# Sequence changes in a minibinder against Imm1

The target was the immunity protein Imm1 from Amycolatopsis.

Target sequence: MSEPSTRGLDWWRGDRARWVELCFTASPDESAADLHAAARAAVLRELFEDSTDEDADFLVYLLAQETLMHQSGWSFSDSMGMAALLVAERKRLADVFALWNAKNANFDTMFGLDSELLFAPGVEETIVFVEASDDPARDGIMRYVSGTSLPTDTEVSARMAGLRHYHTA

Starting sequence of the 71-residue minibinder: MKDYTLEEYLRLYVKGELTPEENQALAQLALEYENEEIKEVIEKVLKEPSDNDIVKQNKKQLFKKYKKIFL

Backbone model:
Amino acid sequence: MSEPSTRGLDWWRGDRARWVELCFTASPDESAADLHAAARAAVLRELFEDSTDEDADFLVYLLAQETLMHQSGWSFSDSMGMAALLVAERKRLADVFALWNAKNANFDTMFGLDSELLFAPGVEETIVFVEASDDPARDGIMRYVSGTSLPTDTEVSARMAGLRHYHTA
Amino acid sequence: MKDYTLEEYLRLYVKGELTPEENQALAQLALEYENEEIKEVIEKVLKEPSDNDIVKQNKKQLFKKYKKIFL
Repeated sequence: MSEPSTRGLDWWRGDRARWVELCFTASPDESAADLHAAARAAVLRELFEDSTDEDADFLVYLLAQETLMHQSGWSFSDSMGMAALLVAERKRLADVFALWNAKNANFDTMFGLDSELLFAPGVEETIVFVEASDDPARDGIMRYVSGTSLPTDTEVSARMAGLRHYHTA
Repeated sequence: MKDYTLEEYLRLYVKGELTPEENQALAQLALEYENEEIKEVIEKVLKEPSDNDIVKQNKKQLFKKYKKIFL
């Protein structure tokens, strides 16, 4: 395999044990520093160009690390937005919980992470799935959907396409 | 630690004085309010005098979110 300085997606796809090299790691002596934030952002950019449904678990892992970073700090980063979009594009019902946790990581992510992403597999399908679940986030999500105007599936698709255009730079 | 009102949390937010745990608590508290109530509190905090450059910068970020969500 290539040296760490030339790693590509096949490196990360080849062994899940390697993903720990991208985990959120706060530096005790630096404010808001995440030692792996830059590496994670670079991997997310590669996945933005070249991901498949086989990357779905890796994308959820990366989103969870962005969530941990944002729980310990401030703001809403483009990397978290990209991770959330890539997870949503896989359209797996169960990933709604990871997306919800990311959205609620801090006050900035609550407003910044588009709620349309929660419903990528289908608005009605996602609500039915969440209602039947025993995930700790179930009640919060059900309360949210009861109290808000929900998008249509067409609006969800349009927003996801818009977000993909936003990250194409 | 969790007896702050939404208004008090938002004042600490613009001052940059929230801990990460308090920022997460602010996010969770805001879910309990109707959008119009949140809008009113944000507008009130944005109108208060800005004491320093940190407050001014954080108010700019809050205003950007306000515009995206409420306008």

Nothing was measured at the bench; every structure and outcome here is a computed prediction.

## Round 1: L31F

L31F was predicted to leave complex formation essentially unaffected. On binder helix 2, L31 lay against target W100 and M110. Phenylalanine kept both and reached target Y144, while binder K68 gained a hydrogen bond to the backbone of target G112 and a salt bridge with D114. The added contacts brought no clear benefit, so the starting design remained the parent sequence.

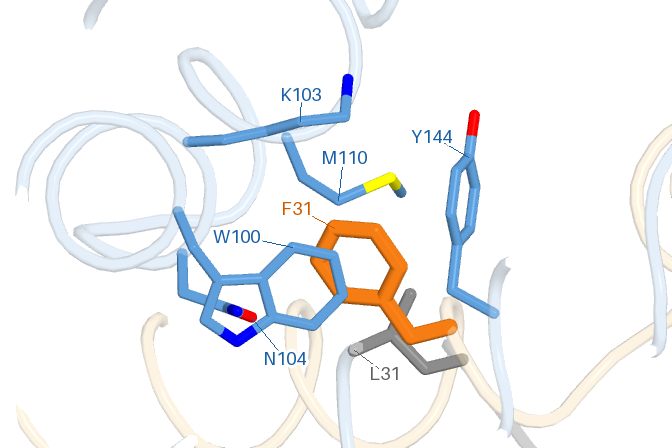
L31F beside target W100, K103, N104, M110 and Y144, with the old side chain in gray, the new one in orange and target residues in blue. These views use one predicted model apiece and draw its polar contacts as dashes; a bond that most other predictions lack is treated as absent in the text.

## Round 2: L26I

All told, the L26I variant was predicted to bind more weakly than the parent sequence. L26, on binder helix 2, had rested against target F107, and with isoleucine the binder could not be placed reliably. The two side chains are equal in size, so branching next to the backbone may have spoiled the fit against the ring. Leucine stayed.

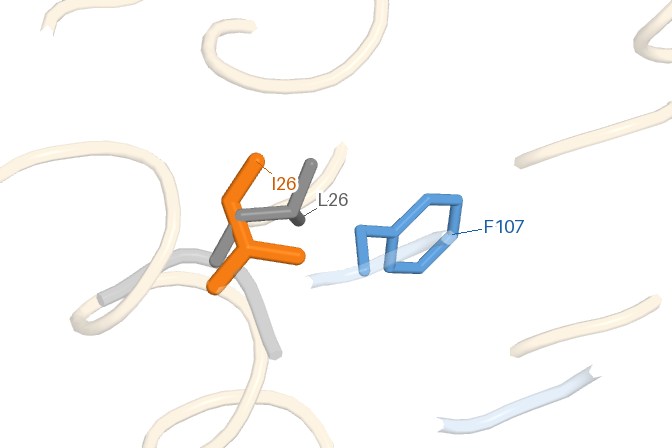
L26I near target F107, with the variant superposed on the parent's pose.

## Round 3: E32M

In the model, the E32M variant looked like neither a better nor a worse binder than the parent sequence. E32, on binder helix 2, only grazed target R143, which may be why its charge seemed dispensable. The variant's pose was too uncertain to say what methionine did, and the change was not kept.

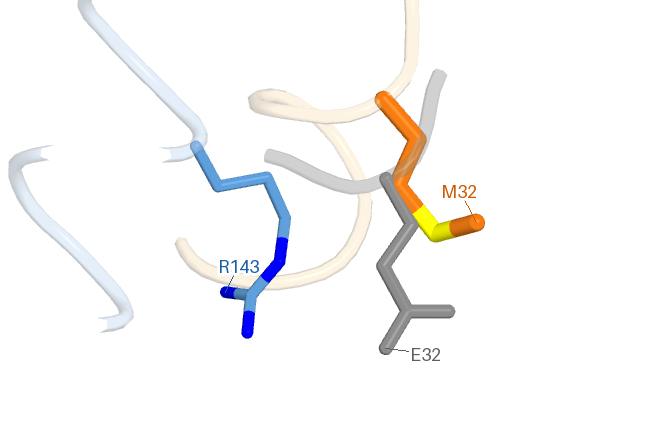
E32M beside target R143.

## Round 4: L10F+I38G

L10F+I38G likely disfavored complex formation, according to the prediction. Binder L10, on helix 1, had touched target F107, and binder I38, on helix 3, had touched target F111. The variant had no dependable pose and was dropped. Phenylalanine could have crowded the first site, or glycine could have emptied the second and loosened its helix, but the two effects could not be separated.

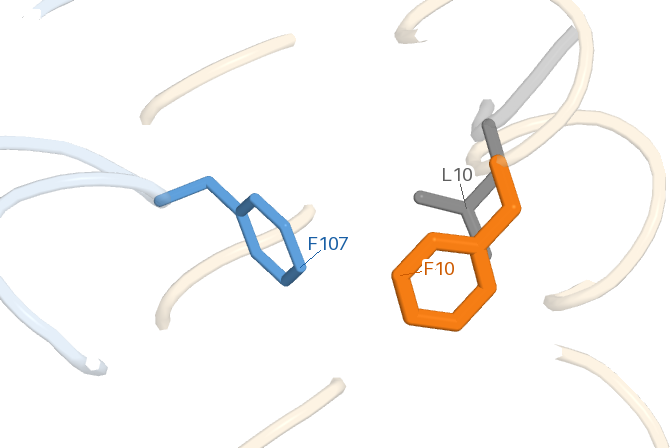
The L10F change beside target F107.

## Round 5: N23M

On balance, the N23M variant was expected to bind more weakly than the parent sequence. N23, on binder helix 2, had sat against target N106 and hydrogen-bonded to the backbone of F107. Methionine has no side-chain amide to make that bond, a plausible cause of the loss, though no reliable pose emerged to confirm it. Asparagine was retained.

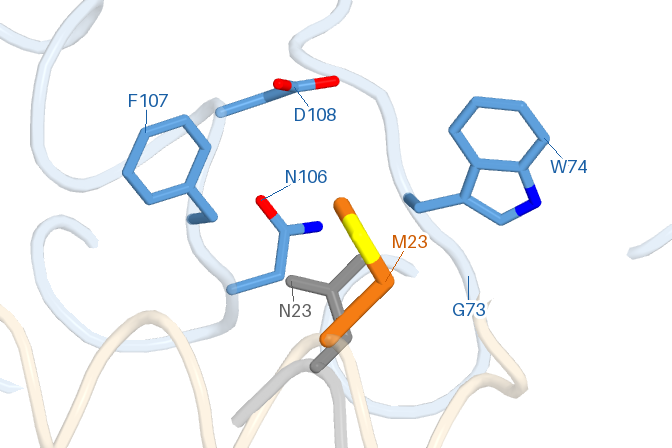
N23M among target G73, W74, N106, F107 and D108.

## Round 6: L26Q+Q28E

As modelled, the L26Q+Q28E variant looked like a worse binder than the parent sequence. Both positions lie on binder helix 2, where L26 had met target F107 and Q28 had no consistent partner. The variant's placement was uncertain, and it was discarded. A polar glutamine against the aromatic ring was the natural suspect, but the new charge at position 28 could also have contributed.

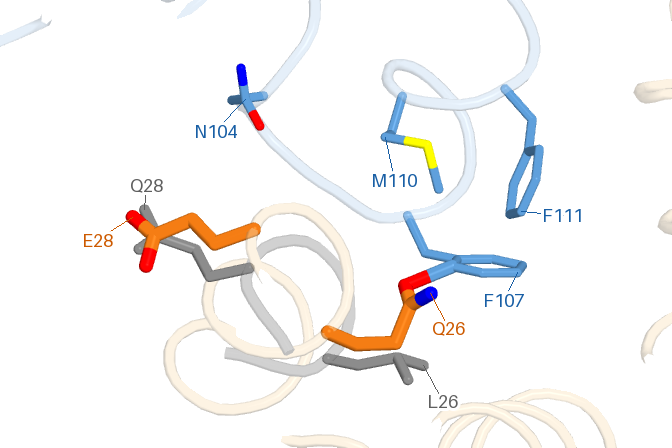
L26Q+Q28E with target N104, F107, M110 and F111.

## Round 7: L18N

L18N likely made little difference to formation of the computed complex. Leucine and asparagine alike only brushed target W74 from this binder loop, suggesting a peripheral position. Elsewhere, binder P20 picked up target Q71, while binder N23 lost its hydrogen bond to the backbone of target F107. The parent sequence was unchanged.

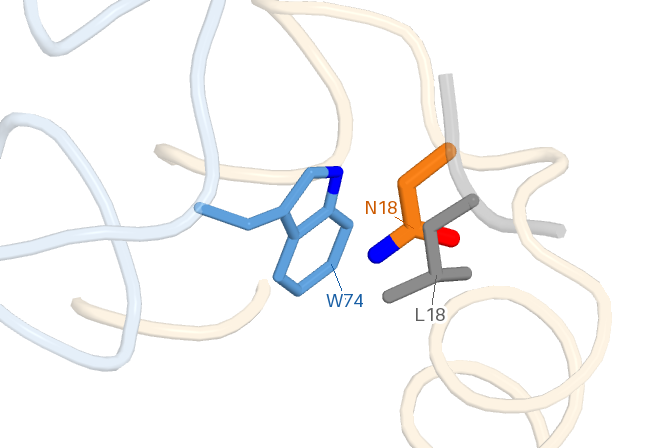
L18N beside target W74.

## Round 8: E32Y

Overall, the E32Y variant was predicted to bind more strongly than the parent sequence. Where glutamate on binder helix 2 had scarcely reached target R143, tyrosine lay against both R143 and Y144 and hydrogen-bonded to the backbone of G140. Binder L31 also gained target K103, and binder E34 made a hydrogen bond to the backbone of target S149.

Since methionine had not helped here, removing the charge was probably not enough. A flat ring with a polar tip seemed to suit this arginine and tyrosine surface. E32Y entered the parent sequence.

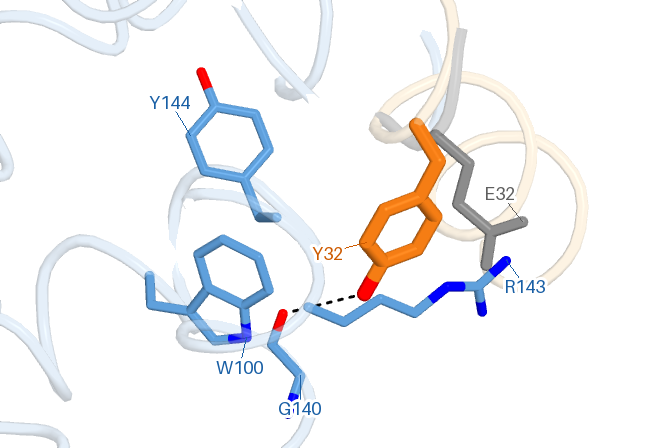
E32Y with target W100, G140, R143 and Y144, the old binder superposed on the new pose.

## Round 9: L26Y

The L26Y variant looked like a far worse binder than the parent sequence in the prediction. Leucine on binder helix 2 had fitted against target F107, whereas the tyrosine variant found no convincing pose. Together with the isoleucine and glutamine variants, this suggested a snug site with little tolerance for altered shape, bulk or polarity. L26 was kept.

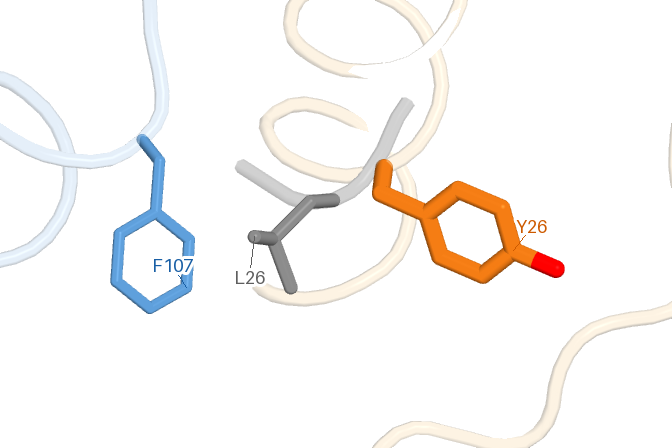
L26Y beside target F107.

## Round 10: A30V+K65L

A30V+K65L was predicted to favor complex formation. On binder helix 2, A30 had touched target F107 and M110, and valine met F111 instead. On binder helix 4, K65 had formed a salt bridge with target D108 and a hydrogen bond to the backbone of W74. Leucine gave up both bonds and lay across target F107, D108 and F111.

Binder Y13, P20 and L62 gained packing against target D108, S72 and F107, respectively. Meanwhile, binder N23 lost target N106, binder L31 lost target K103, and binder Y32 lost its hydrogen bond to target G140. Better burial of the two target phenylalanines may have outweighed these losses, although neither change was tested alone. Both were carried forward.

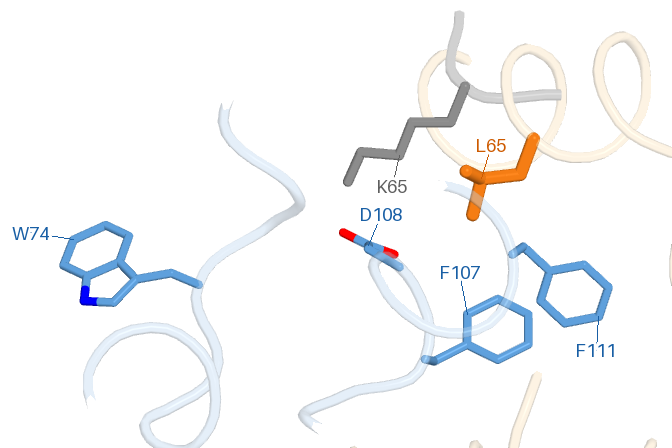
The K65L change among target W74, F107, D108 and F111.

## Round 11: I69V

All told, the I69V variant bound more strongly than the parent sequence in the model. Either side chain reached target F111 from binder helix 4. With valine, however, binder F70 also met that ring, and binder Q61 hydrogen-bonded to target D108. Trimming one carbon perhaps let the helix settle more closely on the target. I69V joined the parent sequence.

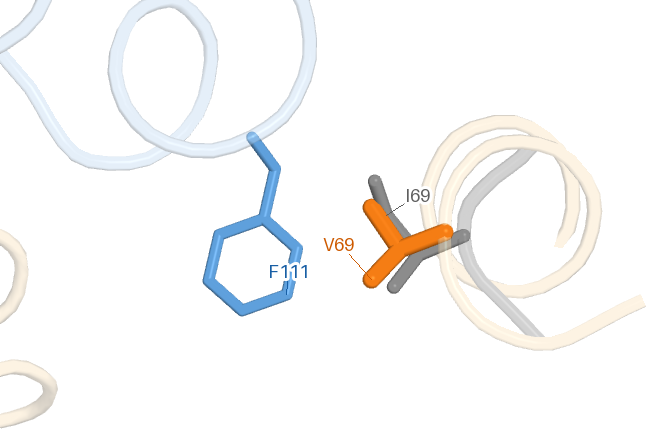
I69V beside target F111.

## Round 12: L31S+I38P

The modelled L31S+I38P variant looked like a much poorer binder than the parent sequence. Binder L31, on helix 2, had covered target W100, M110 and Y144, and binder I38, on helix 3, had contacted target F111. The variant could not be positioned with confidence and was dropped. Serine is small and polar for such a hydrophobic patch, and proline tends to break helices, so either or both could have been responsible.

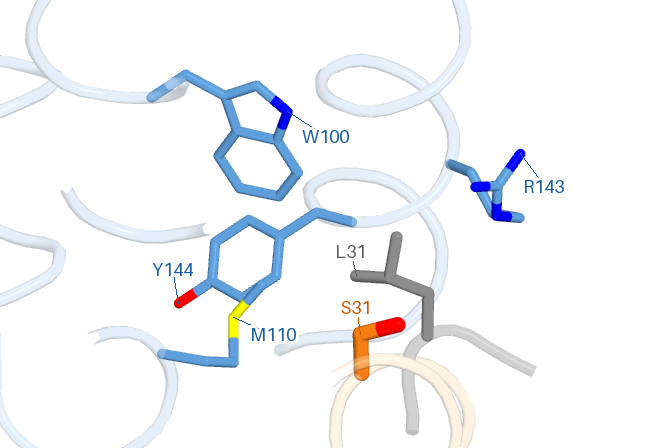
The L31S change with target W100, M110, R143 and Y144.

## Round 13: Q61R

Q61R was expected to leave complex formation about where it was. On binder helix 4, glutamine's hydrogen bond to target D108 became an arginine salt bridge, and binder L18 gained contact with target W74. Exchanging one polar interaction for another apparently offered little net gain, and the parent sequence stayed as it was.

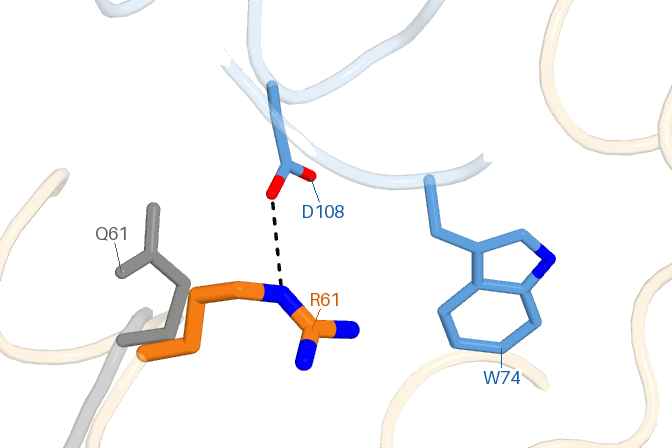
Q61R beside target W74 and D108.

## Round 14: Q61R+V69A

Taken as a whole, the Q61R+V69A variant was predicted to bind more strongly than the parent sequence. On binder helix 4, R61 again replaced the hydrogen bond to target D108 with a salt bridge, and now also leaned on target W74. Binder A69 still touched target F111, as valine had.

Because Q61R alone had made little difference, the gain appeared to need V69A, acting either by itself or with the arginine. A still smaller residue at position 69 may have eased the helix into place. Both changes were kept.

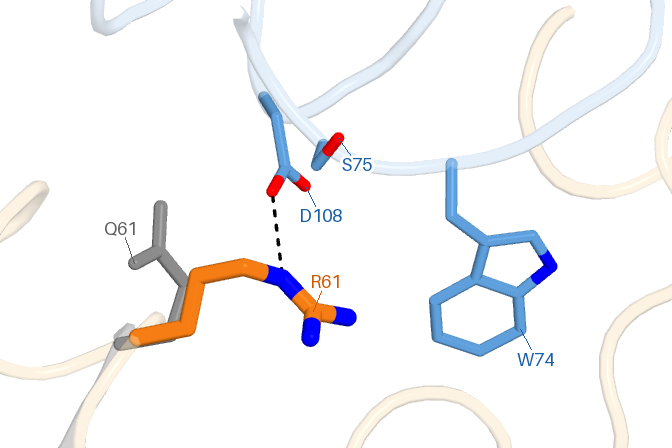
The Q61R change with target W74, S75 and D108.

## Round 15: L31M+N35K

By prediction, the L31M+N35K variant looked like a far worse binder than the parent sequence. On binder helix 2, L31 had contacted target W100 and Y144, and methionine kept W100 but exchanged Y144 for M110. Position 35, on binder helix 3, had no persistent target contact before or after. Binder R61 even gained a hydrogen bond to the backbone of target W74, so the contacts did not readily explain so large a loss. Neither change was kept.

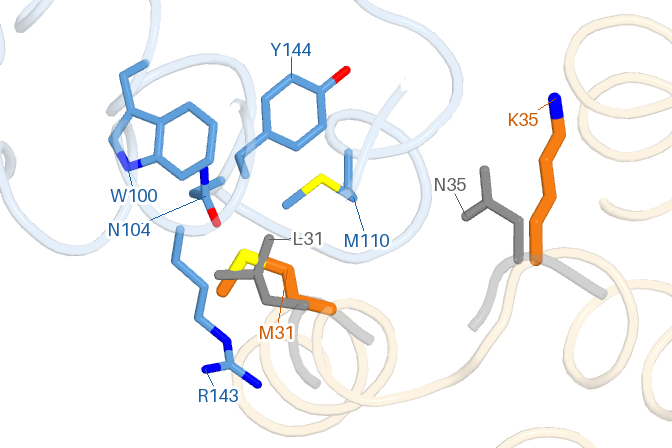
L31M+N35K with target W100, N104, M110, R143 and Y144.

## Round 16: L31M

L31M alone was predicted to disfavor complex formation strongly. Methionine on binder helix 2 held target W100 but lost Y144. Binder Q24 also lost target Q71, while binder N23 gained target W74. This change was therefore enough to account for the previous round's result. Flexible, unbranched methionine probably filled the aromatic site less well than leucine, whereas phenylalanine, tolerated in the starting design, had offered a rigid ring that reached target Y144. Leucine stayed.

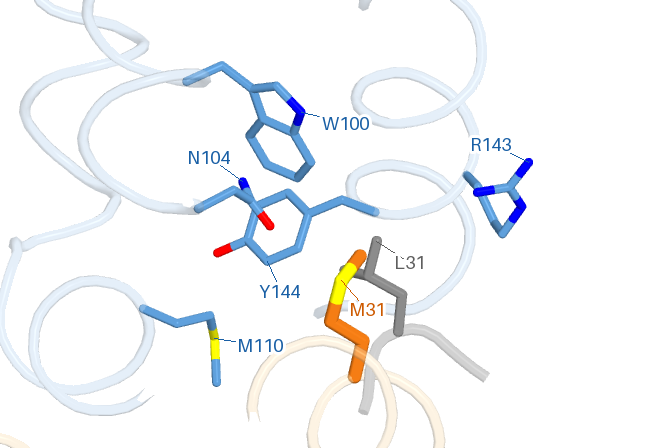
L31M with target W100, N104, M110, R143 and Y144.

## Round 17: Y13I+L31M

In sum, the Y13I+L31M variant was computed to bind far more weakly than the parent sequence. Y13, on binder helix 1, had lain against target W74, F107 and D108 and hydrogen-bonded to D108; isoleucine kept only W74. Binder M31 again touched target W100 and M110 without Y144.

Binder N23 and V30 gained target N106 and M110, respectively. However, binder Q28 lost a hydrogen bond to target N104, binder L62 left target F107, and binder K68 lost its salt bridge with target D114. Since L31M was so damaging alone, the cost of Y13I remained unknown. The pair was rejected.

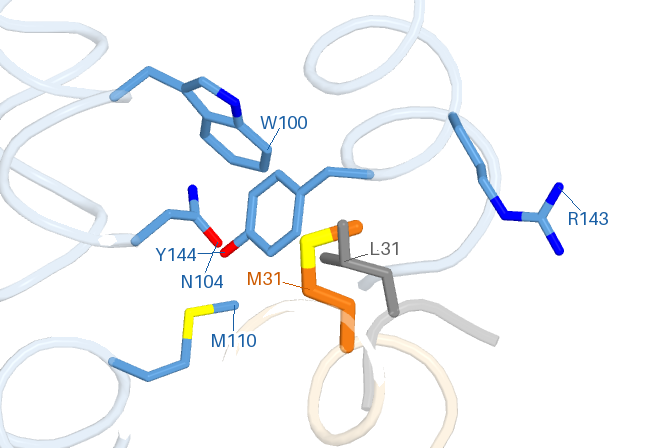
The L31M change among target W100, N104, M110, R143 and Y144.

## Round 18: L65I

The L65I variant looked like a better binder than the parent sequence in the model. From binder helix 4, isoleucine touched target F107, D108 and F111 just as leucine had, so the contacts alone did not explain the gain. Its different branching may have fitted the two rings more closely. L65I was carried forward.

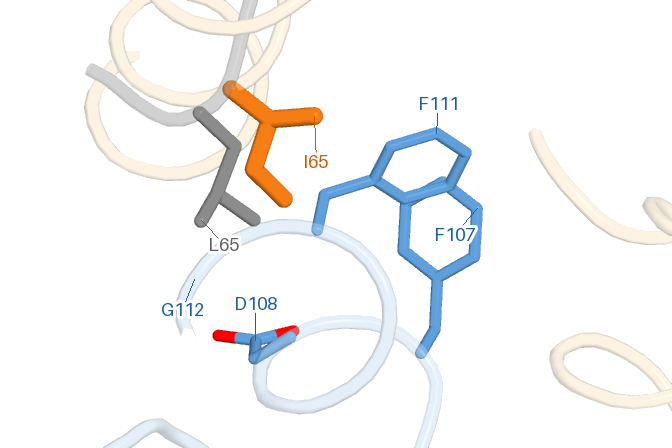
L65I with target F107, D108, F111 and G112.

## Round 19: Y32L

Y32L likely disfavored formation of the predicted complex. Tyrosine on binder helix 2 had rested against target R143, but leucine found no lasting partner, and neighboring binder L31 shifted from target Y144 to M110. As with methionine earlier, a nonpolar chain seemed unable to do the ring's job. Tyrosine was retained.

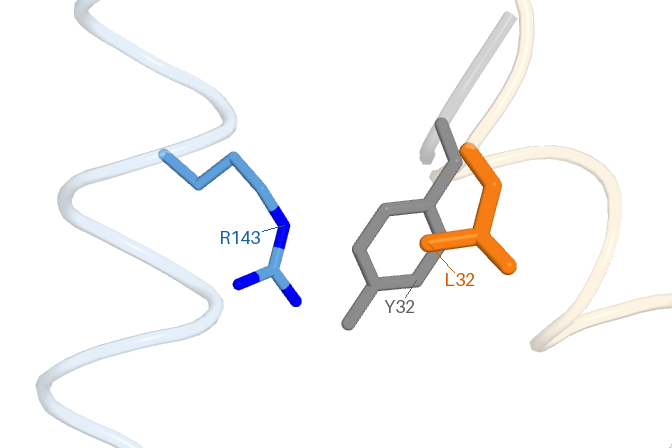
Y32L beside target R143.

## The final design: A30V+E32Y+Q61R+K65I+I69A

The best design was the one from round 18. It was predicted to be a far better binder than the starting sequence, and its interface was modelled with confidence.

Final sequence: MKDYTLEEYLRLYVKGELTPEENQALAQLVLYYENEEIKEVIEKVLKEPSDNDIVKQNKKRLFKIYKKAFL

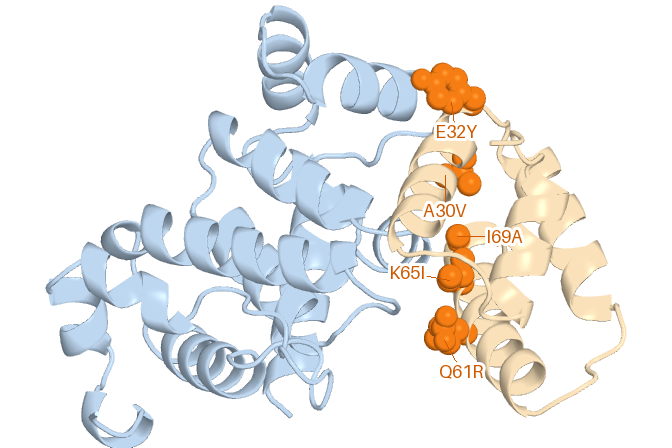
The whole final complex, with the target in pale blue, the binder in pale orange and side chains that differ from the start as orange spheres.

## What Imm1 wants from a binder

The predictions favored closely fitted hydrophobic cover for target F107 and F111. Binder L10, Y13, L26 and L62 surrounded the first ring, A69 and F70 met the second, and V30 and I65 spanned both. Shape mattered: leucine did best at binder position 26, isoleucine outdid leucine at 65, and smaller residues suited 69, though alanine was tested only alongside R61.

At the patch formed by target W100, R143 and Y144, the predictions favored leucine at binder position 31 and tyrosine at 32.

Polar contacts bordered this core in the final model. Binder Y13 and R61 engaged target D108 while resting on W74, binder N23 bonded to the backbone of target F107, binder Q28 bonded to target N104, and binder K68 paired with target D114, albeit near the like charge of target R159.

The predictions argued most strongly against tyrosine at binder position 26 and methionine at 31, and also against isoleucine at 26, methionine at 23 and leucine at 32. Glycine and proline at 38 looked risky too, although each was tried only with another change.